Biochemist: What surface does this nanobody cover on its target, a Roadblock/LAMTOR2 domain-containing protein from Nitrososphaerota?

The target sequence, possibly a single domain: MIKTFLKVPPLPNMDYKNLIDTIMGLDENIRYATICDMDSNQVETRHREGVTNYLSDDETKESLDHAVSSWKSRAKLSNKIGKGKYVLAVYEKLRRVTVPLENDHLLLVTIDNQGGQSEIMDKIMNQIYGDYTQY

The starting nanobody: QLQLQESGPGLVKPSETLSLTCTVSGGPVLTYLFFQSWIRQPPGKGLEWIGHINHSGSTYYNPSLKNRVTISVDTSKNQFSLKLSSVTAADTAVYYCARIGREDYEIDSRGQGTLVTVSS

The two are predicted to dock like this:
């Protein structure tokens, strides 16, 4: 009888705090990071001290609803072109990155419009995927 | 391209400590979506998970081995290591370091493997 690789214990979901703390420490231009489920319920959030959010809580929730809906649609293409890795939206005042995580969760990061775009994206995505792909 | 390579002695005496190092190239050793792991395959048997280390440095071990296993990481060398204490002939196996997915626990990539024989 061949023993399979089946006995890895489940991990606790407490790793979101560690991930968000790591993300916030990658670059001084990162303003805000949050993780939500696919009903847009935020499960972990960090805000850089001294940085005022442009969006209200209600506007943030609406923005997360839109991002979640878009990622649900994007996931339908995965069998043809592979899993989506991130979306970057660039506004006049900030940049927003969304990255799908495990167990149907979504990371959202907001970034000031200063600092190198490729450099910041490399830091974020290398922390998450770790394949040294330039973004 | 991410690559993993095992290194360490291929012969270990009974009661001593088996020590292996995995060198990771093409990516950082600690990442969120993947765990760095040690697995082994004894002769004529299936794969057995030994343990892994997550992105924050927390370690998780197979309960059948947990009192004998230590996994550690050296981020400055981009390496992670296995120590398995008090070995017996039952620990003779091909040892692999592997990157496994956080969500699905499937092997994303692994080294070629190194045979470690426990013998006098």

Structural biologist: It covers the target's N-terminal region, including a helix bearing D15, N18 and L19, a strand at L101 and E102, and the C-terminal stretch from Q127 to Y132. Numbering is sequential along each chain, without an antibody scheme. All structures and changes in binding here are predictions, not measurements.

Biochemist: What do the binder replacements L33K+I100D do?

Structural biologist: L33 lies against target I128 and Y129, and I100 against target F5. The variant is far inferior by the score, so the start remains the incumbent, our running best. No reliable pose emerges, plausibly because two hydrophobic contacts now carry charges.

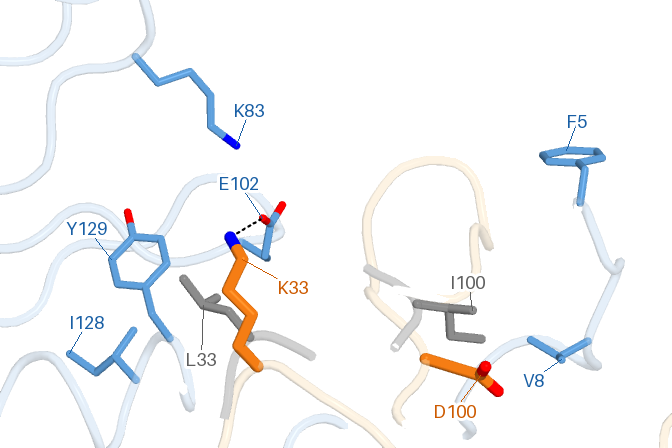
L33K+I100D near target F5, I128 and Y129, with old side chains gray, new ones orange and target residues blue. Here and below, any dashes link polar atoms that lie close in one sampled model; the text follows the consensus of the predictions, so the two can differ.

Biochemist: And H52Y+E103R?

Structural biologist: H52 grazes target V8 and L11, while E103 rests on target E102. This variant underperforms badly in silico and is dropped. It cannot be placed with confidence, so contacts cannot tell us whether added bulk or reversed charge matters.

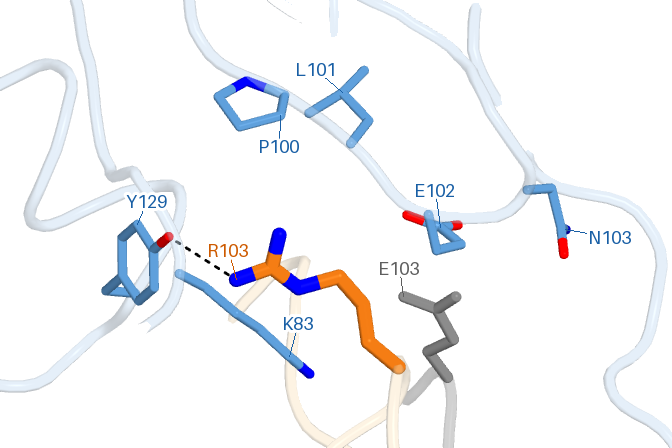
E103R near target K83, E102 and N103.

Biochemist: What about R99A+R102K, in CDR3?

Structural biologist: R99 hydrogen-bonds to the backbone of target Y129, and R102 forms salt bridges with target D15 and E102. The pair is much less likely to bind, by the model, and the incumbent stands. The pose is uncertain. Alanine cannot supply that side-chain bond, and lysine may not reproduce arginine's geometry.

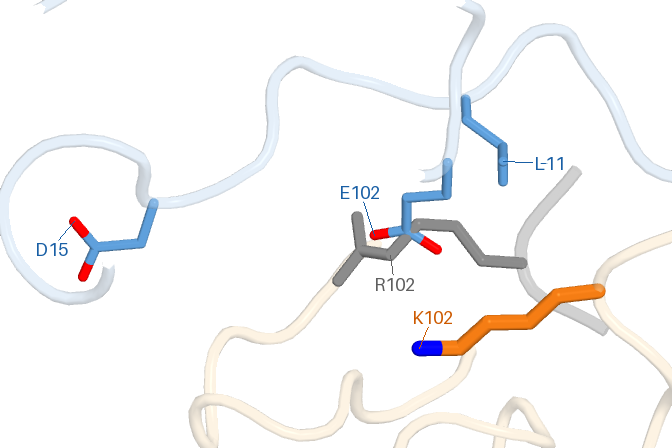
R102K near target L11, D15 and E102.

Biochemist: How does H55F+S56N fare, in CDR2?

Structural biologist: H55 sits against target D15, and S56 against target N18. The variant outperforms the start in silico and becomes the incumbent. F55 spreads across target D15, N18 and L19, while N56 only brushes that helix. Broader packing by the nonpolar ring probably outweighs the loss of binder R102's salt bridge to target E102.

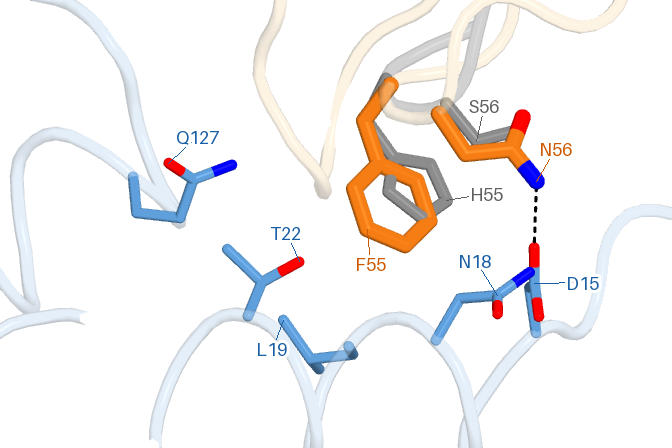
H55F+S56N near target D15, N18 and L19.

Biochemist: And T31A+L33I, in CDR1?

Structural biologist: T31 contacts target Y129 and G130. L33 touches target I128 and Y129, sharing a backbone hydrogen bond with the former. The pair is expected to enhance affinity and is carried forward. A31 merely skims the target, and I33 keeps leucine's contacts. Binder Y32 gains packing with target I128, although binder R99 loses its bond to target Y129. The loop may settle better, but neither replacement can be credited alone.

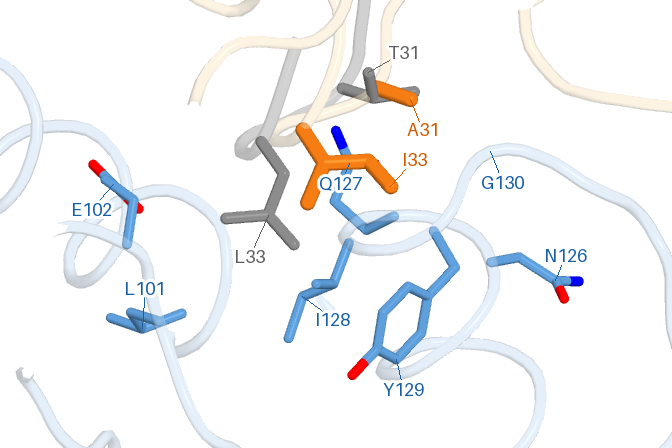
T31A+L33I near target I128, Y129 and G130.

Biochemist: What happens with Y32I+Y60H?

Structural biologist: Y32 nestles among target L19, E102 and I128, hydrogen-bonding to that glutamate, and Y60 in CDR2 covers target L11. These replacements are expected to hurt greatly and are discarded. I32 still pairs with the target backbone but loses target E102, while H60 contacts target L11 and P12. Binder N54, F55 and R102 also lose interactions with target D15, suggesting that the tyrosine at 32 helps organize this region.

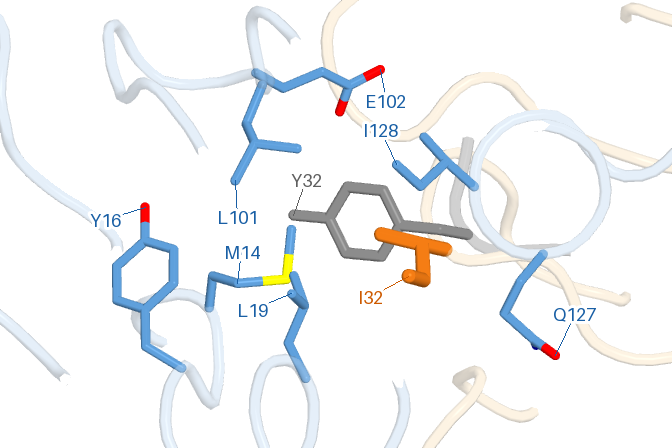
Y32I near target L19, E102 and I128.

Biochemist: And G27Q+I107Y?

Structural biologist: G27 in CDR1 lightly touches target G130 through Y132, and I107 in CDR3 has no consistent partner. The variant is inferior by the score and is not kept. Q27 meets target G130 and D131, and Y107 grazes target T4. Binder G26 loses a backbone bond to target Y132, which may offset those gains.

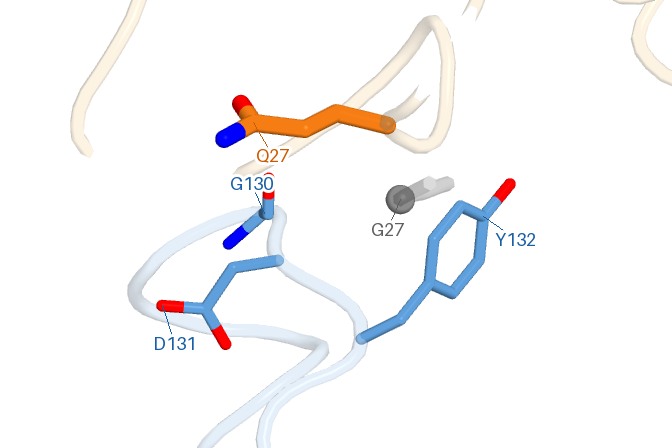
G27Q near target G130, D131 and Y132.

Biochemist: What of A31V+Y60E?

Structural biologist: A31 skims target N126 through G130, and Y60 leans on target L11. This pair is expected to reduce affinity, so the incumbent stays. V31 gains packing against target Y129 and G130, but E60 hardly reaches target L11. A carboxylate is probably a poor partner for leucine, and valine may shift CDR1.

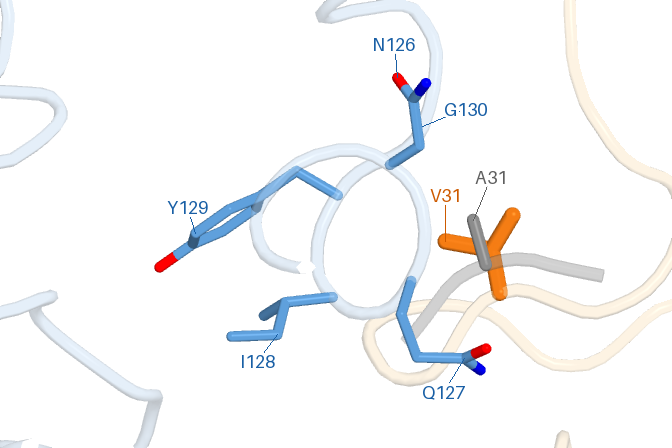
A31V near target Y129 and G130.

Biochemist: How about I33L+F55I?

Structural biologist: I33 contacts target I128 and Y129, and F55 spans target D15, N18 and L19. The variant underperforms in silico and is set aside. L33 keeps the same partners, whereas I55 leaves that helix patch and only brushes target Q127. Hydrophobicity alone seems insufficient at 55, where the ring's reach may matter.

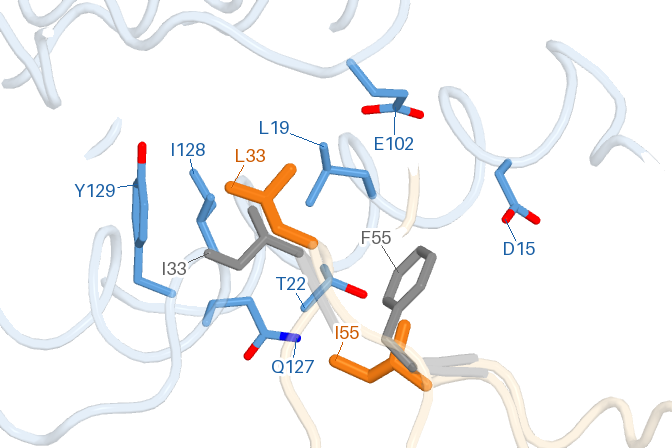
I33L+F55I near target D15, L19, I128 and Y129.

Biochemist: And G27N+P28L?

Structural biologist: G27 grazes target G130, D131 and Y132, while P28 rests against all three. This variant is superior by the score and takes over as incumbent. N27 hydrogen-bonds to the backbone of target Y129 and G130. L28 lies against target N126, G130 and Y132, adding a backbone bond to that glycine. Unlike proline, leucine has an amide hydrogen to donate, so the pair probably fastens CDR1 more closely along the target's tail.

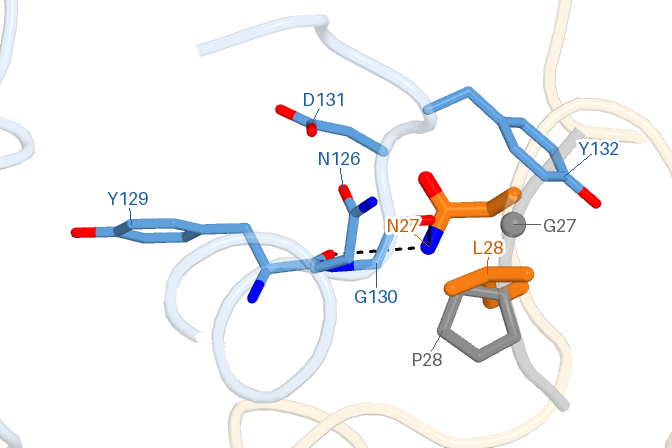
G27N+P28L near target N126, Y129, G130 and Y132.

Biochemist: What does Y32F+I33L do?

Structural biologist: Y32 contacts target L19, L101 and I128 and hydrogen-bonds to target E102, while I33 lies on target I128 and Y129. By the model, the variant is far less likely to bind, and it is dropped. Both new residues retain hydrophobic packing and backbone bonds, but F32 loses target E102, and binder E103 loses a salt bridge to target K83. The missing hydroxyl is a likely cause, though L33 may contribute.

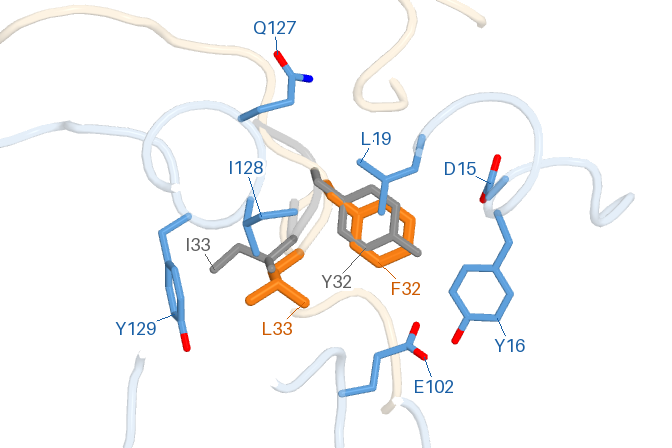
Y32F+I33L near target L19, E102, I128 and Y129.

Biochemist: And L28D+F55G?

Structural biologist: L28 touches target N126, G130 and Y132, and F55 covers target D15, N18 and L19. The replacements are expected to reduce affinity sharply, leaving the incumbent in place. There is no dependable pose, presumably because two patches lose nonpolar packing at once.

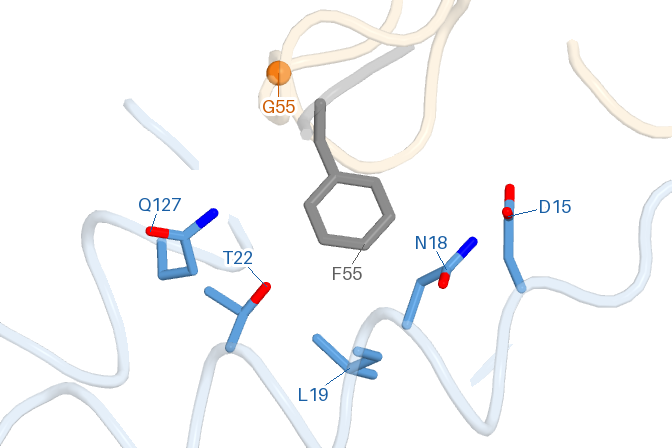
F55G, laid onto the incumbent's pose, near target D15, N18 and L19.

Biochemist: What about N27G+F55H, restoring two starting residues?

Structural biologist: N27 bonds to the target backbone at Y129 and G130, and F55 sits on target D15, N18 and L19. The variant is far inferior by the score and is discarded. G27 makes only glancing contact. H55 hydrogen-bonds to target D15 and N18 but misses L19, and the bonds from binder Y32 to target E102 and binder N54 to target D15 disappear. The new polar contacts apparently cannot compensate.

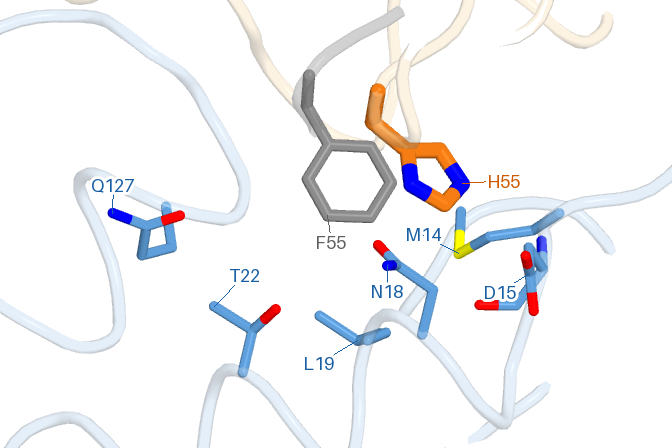
F55H near target D15, N18 and L19.

Biochemist: And I33D+Y60L?

Structural biologist: I33 rests on target I128 and Y129, and Y60 on target L11. The pair underperforms severely in silico and is not adopted. No trustworthy pose results. As with lysine earlier, a charge at 33 probably suits those neighbours poorly, though L60's share is unknown.

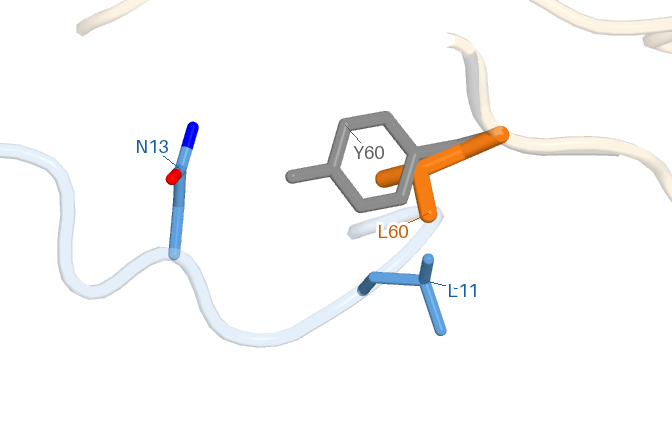
Y60L, laid onto the incumbent's pose, near target L11 and N13.

Biochemist: How does L28S+E106W compare?

Structural biologist: L28 contacts target N126, G130 and Y132, and E106 in CDR3 forms a salt bridge with target K3. The change is expected to hurt, so the incumbent holds. S28 keeps the backbone bond to target G130 and adds one to Y132, but loses target N126. W106 finds no lasting partner. Reduced packing, the lost charge pair or both could be responsible.

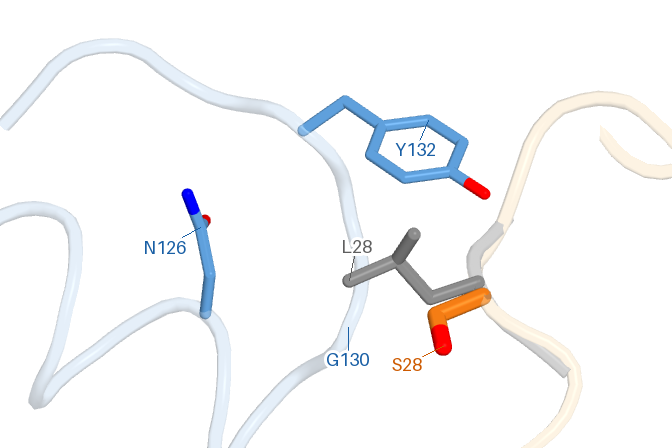
L28S near target N126, G130 and Y132.

Biochemist: And F34M+N54L?

Structural biologist: F34 in CDR1 just brushes target Y129, while N54 in CDR2 hydrogen-bonds to target D15. The variant is much less likely to bind, by the model, and is left behind. M34 makes no stable contact, and L54 meets target L11 instead. Binder N27 also loses its bonds to the target backbone, so the disturbance seems to spread.

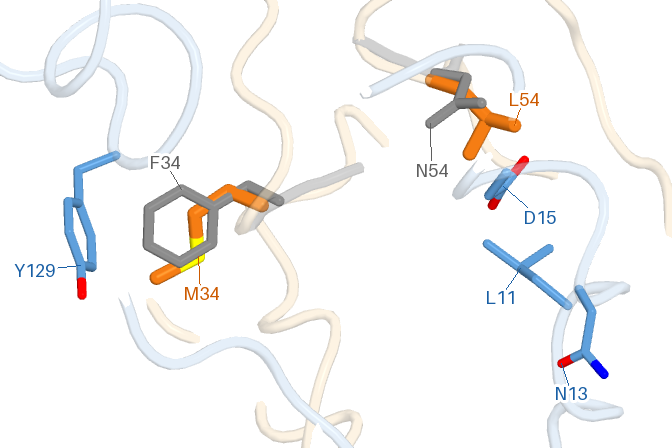
F34M+N54L near target L11, D15 and Y129.

Biochemist: What about N54L+R102N?

Structural biologist: Both old residues engage target D15, N54 by a hydrogen bond and R102 by a salt bridge. The pair is expected to hurt greatly, and the incumbent is unchanged. L54 has no steady partner, N102 retains only target E102, and binder N27 again loses its bonds. Depriving that aspartate of two polar partners is a plausible cause.

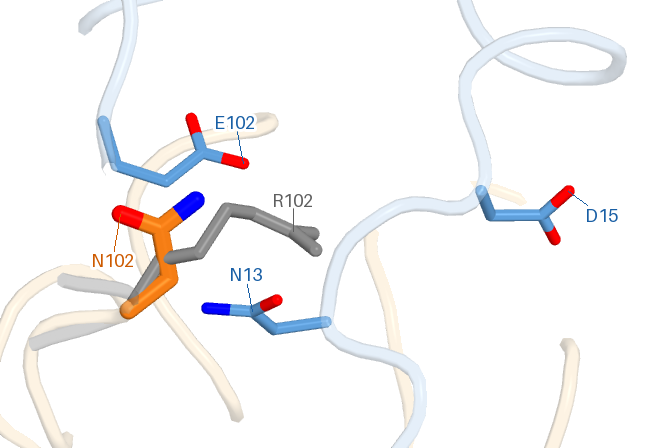
R102N near target N13, D15 and E102.

Biochemist: Which design is best overall?

Structural biologist: The one carrying G27N+P28L+T31A+L33I+H55F+S56N. It is far superior to the start by the score, with a confidently predicted interface.

Its sequence: QLQLQESGPGLVKPSETLSLTCTVSGNLVLAYIFFQSWIRQPPGKGLEWIGHINFNGSTYYNPSLKNRVTISVDTSKNQFSLKLSSVTAADTAVYYCARIGREDYEIDSRGQGTLVTVSS

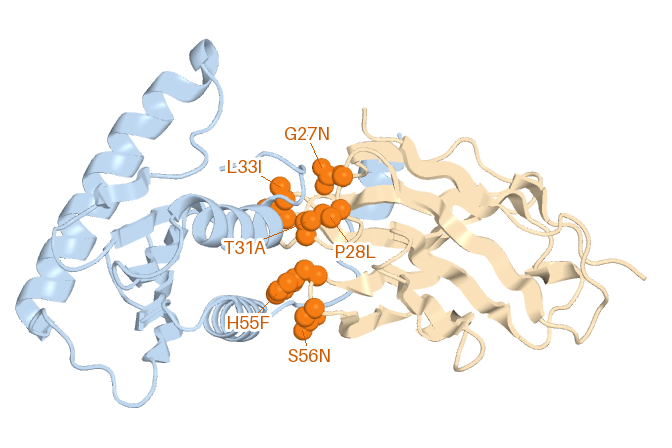
The whole final complex, with the target pale blue, the binder pale orange and side chains that differ from the start as orange spheres.

Biochemist: So what does this target want from a binder?

Structural biologist: Replacements came in pairs, so individual preferences are inferences. The predictions favor a CDR1 that hydrogen-bonds along the target backbone from Q127 to G130. On the binder, that means asparagine at 27, leucine at 28, a small alanine at 31 and isoleucine at 33, plus a tyrosine at 32 whose ring meets hydrophobic residues while its hydroxyl reaches target E102.

They also favor phenylalanine at 55 across the target helix, tyrosine at 60 over target L11, asparagine at 54 and arginine at 102 for target D15, and glutamates at 103 and 106 facing target K83 and K3. They argue against charges at binder positions 28, 33, 60 and 100, against smaller or more polar residues at 55, and against removing the polar partners of target D15 and E102.